# Editing a minibinder against TrpI

The target was the HTH-type transcriptional regulator TrpI, from Pseudomonadota.

Target sequence: MNPLPPLRALQVFETVGHCAGISQAATRLGISVGAVSQQMKLLEDALGLKLTLKEGQRLRLNSVGERLHSRCSAAFEELRLAVAEAERAKNPNNLYVSGLPSLMTQWLSPRVNEWGADEPDLDIYLDSTLDDNSGEESADFRIGYGEPAGQGVPLFRDCVVPTCSPQLLAGAASARELLGYPLIGIDSRPKFDSPPSWTQWFSAQEGDGGQPIVIRRNYSSSITAIQAALDGHGIVLAQFSMIAADVAAGRLVIPWPFALALAAPYYLSWHPNTLHKQQCRRFQRWLIGQGQKQEKITAAMLSGAQMDH

Starting binder sequence: MKKKDKKLFKKFMKRIFKAISSSGGFSSEIAKLLKEVMKAYKNGDITPKDLNKFFNEFLKLLLKKL

The two are predicted to dock like this:
């Protein structure tokens, strides 16, 4: 295998592929148009291939060039991510937390913002991008559903309750009354995000009544489903931890207070090296405490919602 | 029935405020009160609207305390 072409030529090529032409690429790269053309020629000569074609007055990538650009673009993105991870070392007093998008947004972020007010020199990064437990991660901590592959502890168990705007339905006389309103479903397909369904919720109260429950509004996330309920579009079966603040503020109500527990708790997990950082030990202790408080609230909701008849 | 329901509801609200205002946050007193509220609701002693108002105020107080 021949050595790679010059990396600068690949970098220039990658930039040209993102731009409308060589002039724009030259501006973005901070070099002359002639220097861009020279690097493009160097790359083509090193490969023994043409990568562009002339289409009228414009220069475009040909099919070989488009395929090469796609692979180069992916490779340079990985390099940019690696550099960004390394640059976090410039301030060793940092904290990177990733996890389930809806939980990060609705439960963790407000708590971290309050906690972080007492940590003025700490760089805090909250990543609400959904990831699985695939091993080597850049985050110090991960919050996921169910038992993680690595080191971790249960954070809290959640439950689902029906919730909606008070304008839609202030309260129901029976669970079945909810069937008279638009029911909002959450159909999240990540393996680790399986909240109980409306069918499961009704079955837990009545047993199998044989009546199908048709959900005509489905969202891929709890965040968007909860927003639809806030907007008055229906009743969502939502994780209590994610709507408790809206209920307290009067923006949402629980029209029928039966709670159904999730099958597993949320877990806090971390890389083996995470706890070498003092700020991570402080965060861990604090967050476990927050989980214990939330666990007590969930237990109260589950205990108060049980029907003894 | 409505006059009785309002007295009972006010009594529940006073009890939850006292239980949360005392130290410790969550206690068996709060769980007992929640069960009593649900029993009163099921017996028709409080309305669905009052039940939802109870939960709204209950969570408001709990979230402030915790």
């Amino acid at each position: 295998m021949n050595p790679l072409p010059p990396l600068r030529a690949l970098q220039v090529f990658e930039t040209v592929g993102h731009c409308a032409g060589i002039s724009q690429a030259a501006t973005r790269l901070g070099i002359s148009v002639g220097a861009v053309s020279q690097q493009m020629k160097l790359l083509e000569d090193a490969l023994g291939l043409k990568l562009t074609l002339k289409e009228g007055q414009r220069l475009r990538l040909n099919s070989v060039g488009e395929r090469l650009h796609s692979r180069c673009s992916a490779a340079f993105e990985e390099l940019r991510l690696a550099v960004a991870e390394a640059e976090r070392a410039k301030n060793p007093n940092n904290l990177y937390v990733s996890g389930l998008p809806s939980l990060m947004t609705q439960w963790l972020s407000p708590r971290v913002n309050e906690w972080g007010a007492d940590e003025p020199d700490l760089d805090i990064y909250l990543d609400s991008t959904l990831d699985d437990n695939s091993g080597e991660e850049s985050a110090d901590f991960r919050i996921g559903y169910g038992e993680p592959a690595g080191q971790g502890v249960p954070l809290f168990r959640d439950c689902v309750v029906p919730t909606c705007s008070p304008q839609l339905l202030a309260g129901a006389a029976s669970a079945r009354e909810l069937l008279g309103y638009p029911l909002i479903g959450i159909d999240s397909r990540p393996k680790f995000d399986s909240p109980p369904s409306w069918t499961q919720w009704f079955s837990a109260q009545e047993g199998d009544g044989g009546q199908p429950i048709v959900i005509r509004r489905n969202y891929s996330s709890s965040i968007t489903a909860i927003q639809a309920a806030l907007d008055g579009h229906g009743i969502v079966l939502a994780q209590f931890s994610m709507i408790a603040a809206d209920v307290a503020a009067g923006r949402l109500v629980i029209p029928w207070p039966f709670a159904l527990a999730l099958a597993a708790p949320y877990y806090l997990s971390w890389h083996p090296n995470t706890l070498h950082k003092q700020q991570c030990r402080r965060f861990q202790r604090w967050l476990i405490g927050q989980g214990q408080k939330q666990e007590k609230i969930t237990a109260a909701m589950l205990s108060g919602a049980q029907m003894d008849h | 029935m409505k006059k009785k329901d309002k007295k009972l509801f006010k009594k529940f609200m006073k009890r939850i405020f006292k239980a949360i205002s005392s130290s410790g946050g969550f206690s068996s007193e709060i769980a007992k009160l929640l069960k009593e509220v649900m029993k009163a609701y099921k017996n028709g002693d409080i309305t669905p609207k009052d039940l939802n108002k109870f939960f709204n105020e209950f969570l408001k107080l709990l979230l402030k305390k915790l």

All structures and outcomes here were computed from models of the binding interface, not measured.

## Helix 3 and its neighbours

The first mutant put methionine in place of the binder's Pro48 and valine in place of Asn56, both in helix 3. Pro48 had rested on TrpI's Gly171, Ala172 and Ala173, while Asn56 only grazed the target around Val247 and Val253. Predicted affinity decreased, so the starting design remained the reference, the best design so far. No reliable binding pose emerged, and neither edit could be blamed alone.

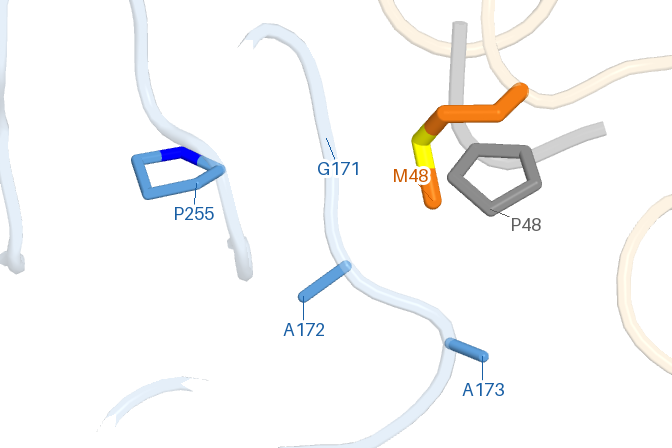
Methionine (new, orange) in place of Pro48 (old, gray), with target residues Gly171, Ala172, Ala173 and Pro255 in blue. Dashes in these pictures mark polar contacts in a single prediction; only those that persist from model to model count as bonds in the text.

Tyrosine went in place of Asn52, which had hydrogen-bonded to the backbone of TrpI's Ala170. This lowered predicted affinity. The binder could not be placed with confidence, perhaps because a bulky ring could not stand in for the short amide.

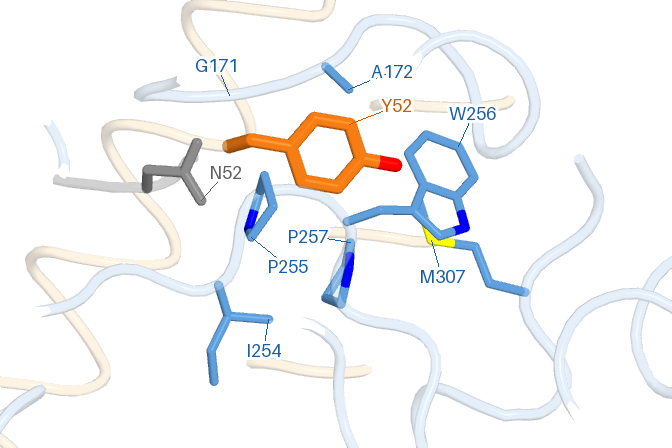
Tyrosine in place of Asn52, with target residues including Gly171, Ala172 and Trp256.

In helix 2, threonine in place of Ala31 changed a residue that just brushed the target's Ser303. Predicted affinity held about level, and the edit was not kept. Threonine made no lasting contact, suggesting a peripheral position.

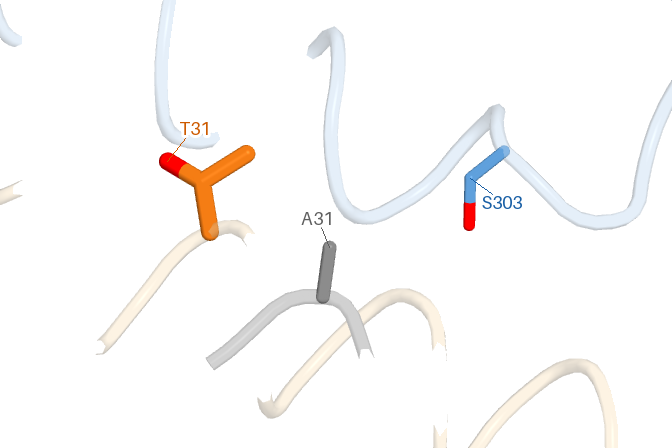
Threonine in place of Ala31, beside the target's Ser303.

Leucine in place of Phe55 came together with phenylalanine in place of Leu66, the binder's terminal residue. Phe55 had lain against TrpI's Pro257 and Met301, and Leu66 against its Lys293 and Ile297. Predicted affinity increased greatly, and this mutant became the reference. Leu55 now met the target's Ile254, and Phe66 its Lys293. The binder's Leu34 also reached TrpI's Met301, and Asn52 reached Val253. A smaller side chain at 55 may have let the helices settle more snugly, though this mutant could not separate the edits.

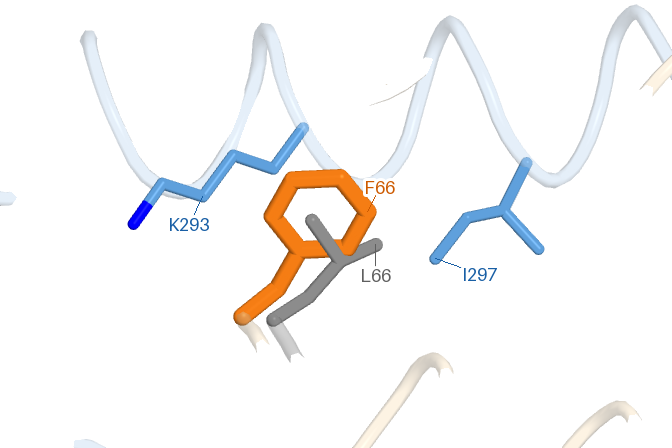
Phenylalanine in place of Leu66, with the target's Lys293 and Ile297.

## Along the faces of helices 2 and 3

Next came isoleucine in place of Leu34, the helix 2 residue touching TrpI's Met301. Predicted affinity decreased sharply. Ile34 lay against the target's Ala300 and Gly304 instead. The two side chains are the same size, so shape probably mattered: isoleucine branches right beside the backbone.

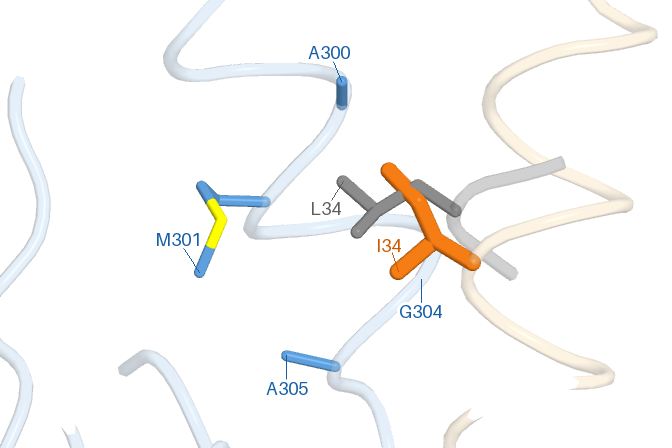
Isoleucine in place of Leu34, with the target's Ala300, Met301, Gly304 and Ala305.

Leu63, in helix 3, sat on TrpI's Ala244. With phenylalanine in its place, predicted affinity decreased. The ring covered the target's Ala244, Ala245 and Ala248, and the binder's Lys35 and Leu59 gained contacts too, so the contacts did not explain the loss.

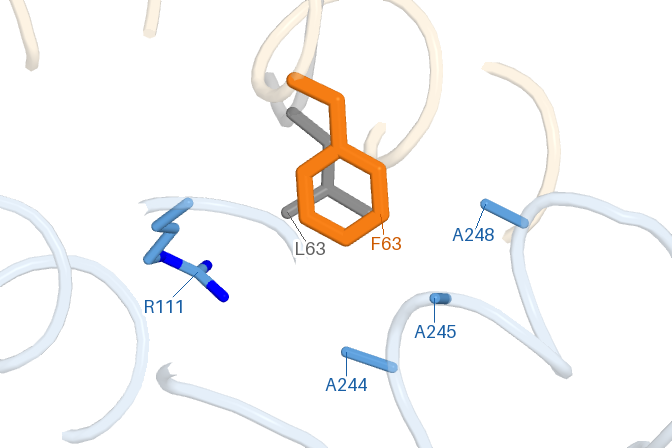
Phenylalanine in place of Leu63, with the target's Arg111, Ala244, Ala245 and Ala248.

Glutamine was tried in place of Pro48, which in this reference leaned on TrpI's Gly171. The result was a decrease in predicted affinity. Gln48 kept that contact and hydrogen-bonded to the backbone of the target's Ala170. Proline's rigidity, which often suits the start of a helix, may have been worth more than the new bond.

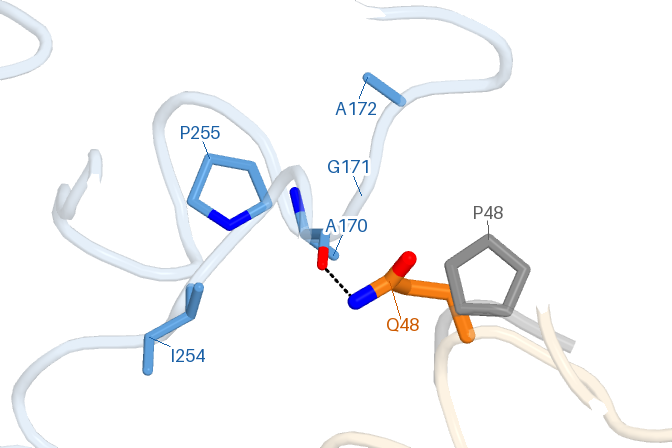
Glutamine in place of Pro48, with target residues including Ala170, Gly171 and Ala172.

Valine in place of Leu34 again changed the binder's contact with TrpI's Met301. Predicted affinity fell, though less than with isoleucine. Val34 merely skimmed the target's Ala300. Both replacements branch near the backbone and both lost Met301, suggesting that leucine's reach mattered. Why isoleucine fared worse was unclear.

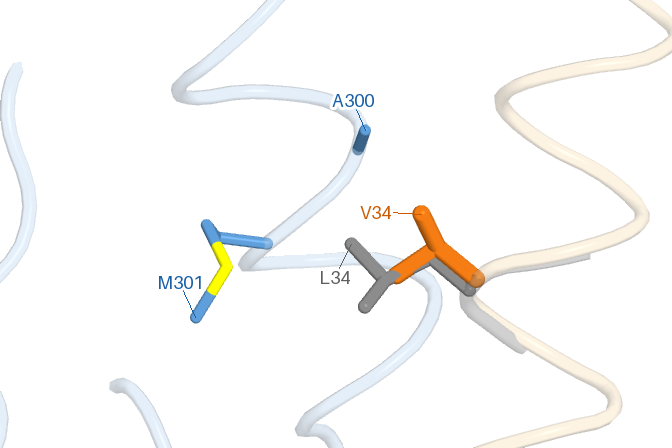
Valine in place of Leu34, with the target's Ala300 and Met301.

The binder's Asn56 by now hydrogen-bonded to the backbone of TrpI's Ala248. Putting tyrosine in its place brought a large decrease in predicted affinity. No trustworthy pose was found, possibly because the ring had no room so near the target's backbone.

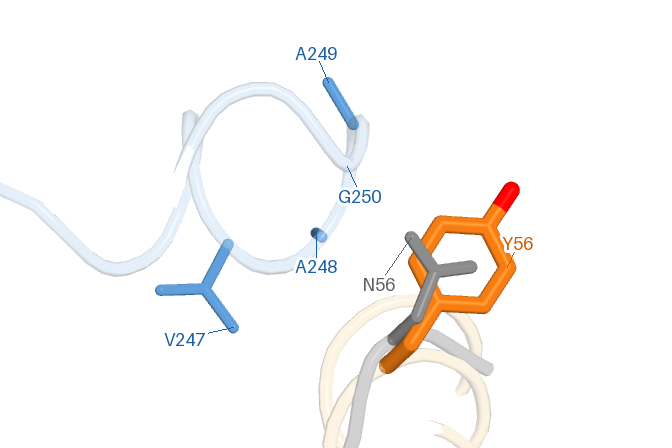
Tyrosine in place of Asn56, with the target's Val247, Ala248, Ala249 and Gly250.

## The binder's loop and tail

Tryptophan went in place of Phe26, a loop residue nestled against TrpI's Lys296, Ile297 and Ala300. Predicted affinity decreased. Trp26 retained only Lys296, so the larger ring probably fitted this stretch of target helix less well.

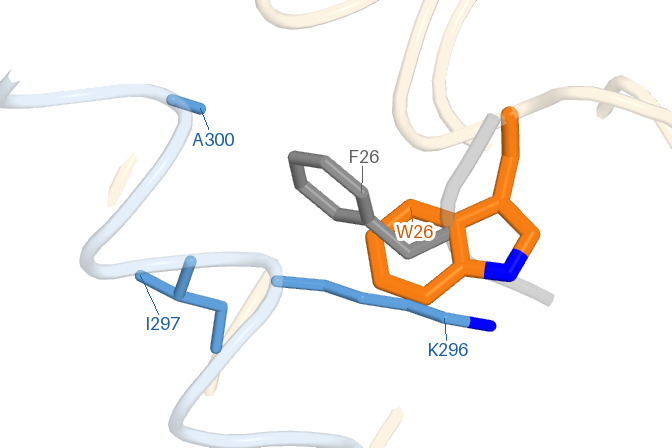
Tryptophan in place of Phe26, with the target's Lys296, Ile297 and Ala300.

Threonine in place of Phe66 removed the ring lying on TrpI's Lys293. Predicted affinity was essentially unchanged, and the reference kept phenylalanine. Thr66 only brushed the target's Gln290, while the binder's Tyr41, Lys42 and Leu59 gained contacts. The ring seemed dispensable, pointing to Leu55 as the likelier source of the earlier gain.

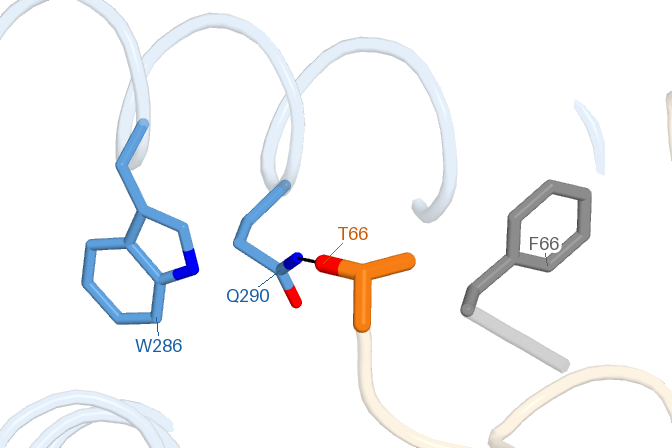
Threonine in place of Phe66, with the old binder laid onto the new pose near the target's Trp286 and Gln290.

Another mutant combined alanine in place of Phe26 with isoleucine in place of Pro48. Phe26 had covered TrpI's Lys296, Ile297 and Ala300, and Pro48 its Gly171. Predicted affinity dropped steeply, and the complex had no convincing pose. Disturbing two separate patches may have been too much, but each edit's share was unknown.

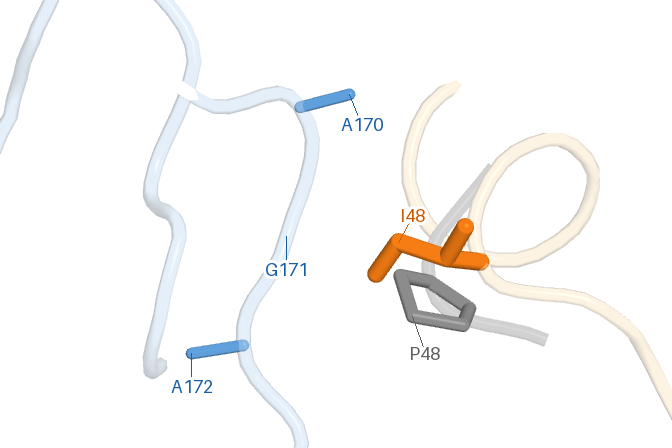
Isoleucine in place of Pro48, with the target's Ala170, Gly171 and Ala172.

## Helix 1

Methionine went in place of Ile16, which had no regular contact with TrpI. Predicted affinity increased, making this the new reference. Met16 made no regular contact either, but the binder's Tyr41 gained a hydrogen bond to the backbone of TrpI's Pro255, and Lys42 settled on the target's Pro257. The effect was presumably indirect, perhaps through the binder's own packing. The same contacts had appeared with Thr66 without a gain, so they were not a full explanation.

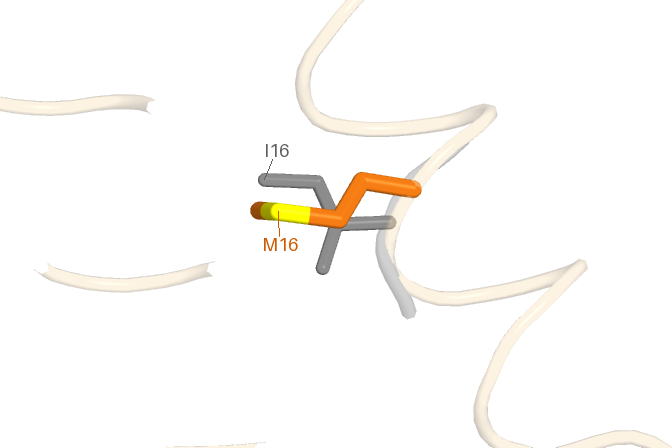
Methionine in place of Ile16, with no target residue near enough to draw.

Ala19 likewise had no consistent partner on the target. With tyrosine in its place, predicted affinity decreased greatly. The binder took a different pose, with Tyr19 on TrpI's Lys296, Ile297 and Ala300. That was the patch used by the binder's Phe26, so the rings may have competed.

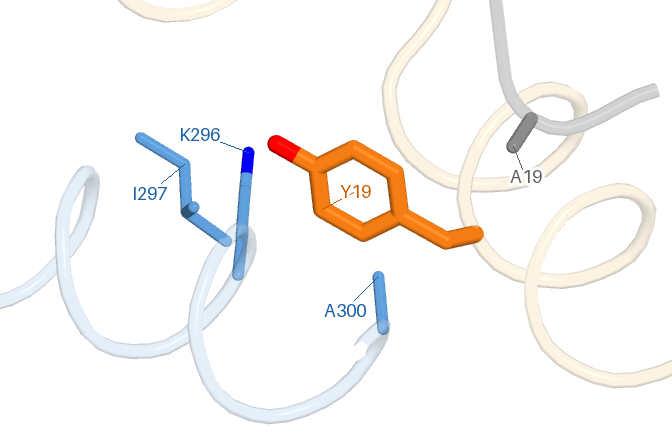
Tyrosine in place of Ala19, with the old binder laid onto the new pose near the target's Lys296, Ile297 and Ala300.

## Beside the target's backbone

Alanine in place of Asn56 removed an amide that, in the current reference, hydrogen-bonded to the backbone of TrpI's Val247 and Ala248. Predicted affinity rose, and the edit joined the reference. Ala56 sat directly against the target's Ala248. A tight spot would fit this result, the loss with tyrosine and the loss in the valine-containing mutant. Alanine also favors helices and avoids the cost of stripping water from an amide.

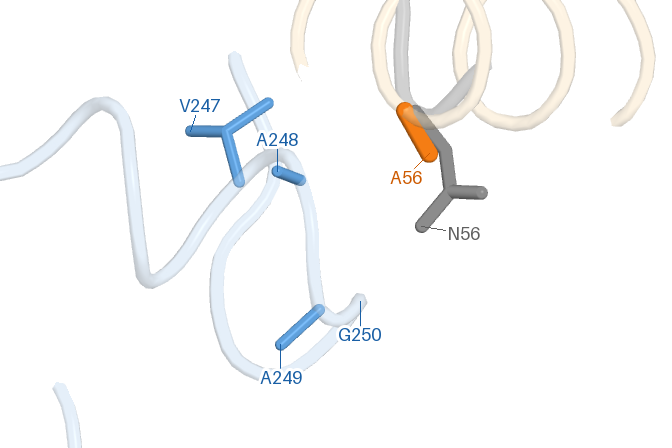
Alanine in place of Asn56, with the target's Val247, Ala248, Ala249 and Gly250.

Leucine went in place of Tyr41 in helix 2. The tyrosine had lain on TrpI's Trp256 and Pro257 and hydrogen-bonded to the backbone of its Ala172 and Pro255. Predicted affinity decreased. Leu41 made no sustained contact, and the pose shifted. The binder's Lys11 formed a salt bridge with TrpI's Asp308 and Phe12 met the target's Pro257 and Met301, while Phe26 and Leu34 lost contacts. Tyrosine's ring and hydroxyl had probably helped fix the binder's orientation.

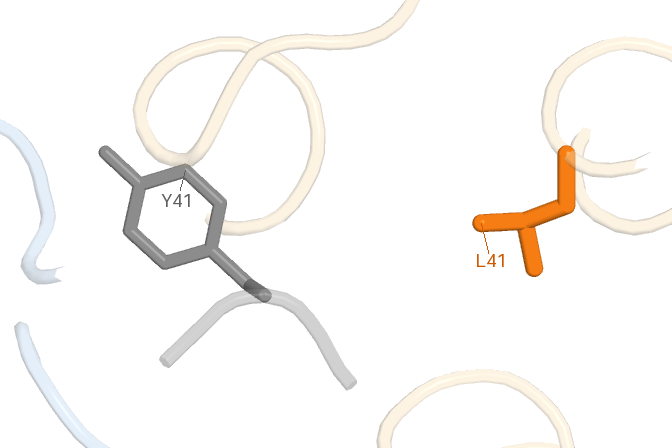
Leucine in place of Tyr41, with the old binder laid onto the new pose and no target residue near enough to draw.

## The whole interface

The best design carried methionine in place of Ile16, leucine in place of Phe55, alanine in place of Asn56 and phenylalanine in place of Leu66. Its predicted affinity was far above the starting design's, and its interface was modelled with confidence.

Final binder sequence: MKKKDKKLFKKFMKRMFKAISSSGGFSSEIAKLLKEVMKAYKNGDITPKDLNKFLAEFLKLLLKKF

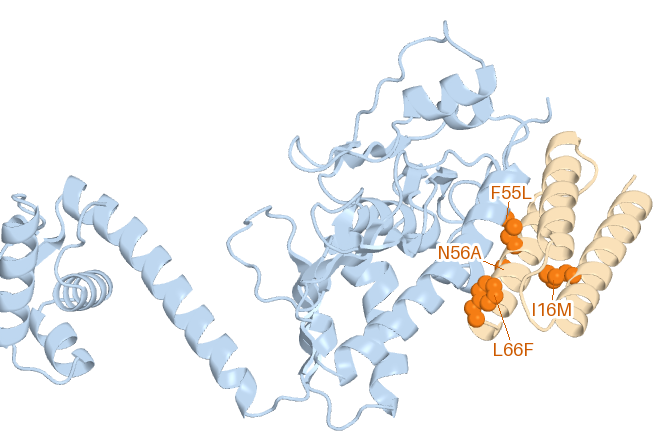
The final complex, with the target pale blue, the binder pale orange and side chains that differ from the start as orange spheres.

The predictions favored a mostly hydrophobic binder face with closely fitted side chains. That meant phenylalanine at 26 against TrpI's Lys296 and Ala300, leucine at 34 reaching its Met301, and probably leucine at 55 against its Ile254. The target helix from Ala244 to Ala248 suited a small alanine at 56 and leucine at 63. The binder's Met38 and Leu59 also packed broadly, though neither was varied.

Against TrpI's loops, the models preferred proline at 48, along with tyrosine at 41 and asparagine at 52 for their hydrogen bonds to the target's backbone. Methionine at 16 helped without steady target contact, while positions 31 and 66 tolerated threonine. The predictions disfavored isoleucine or valine at 34 and larger aromatic side chains at 19, 26, 52, 56 and 63, even where these touched more of the target.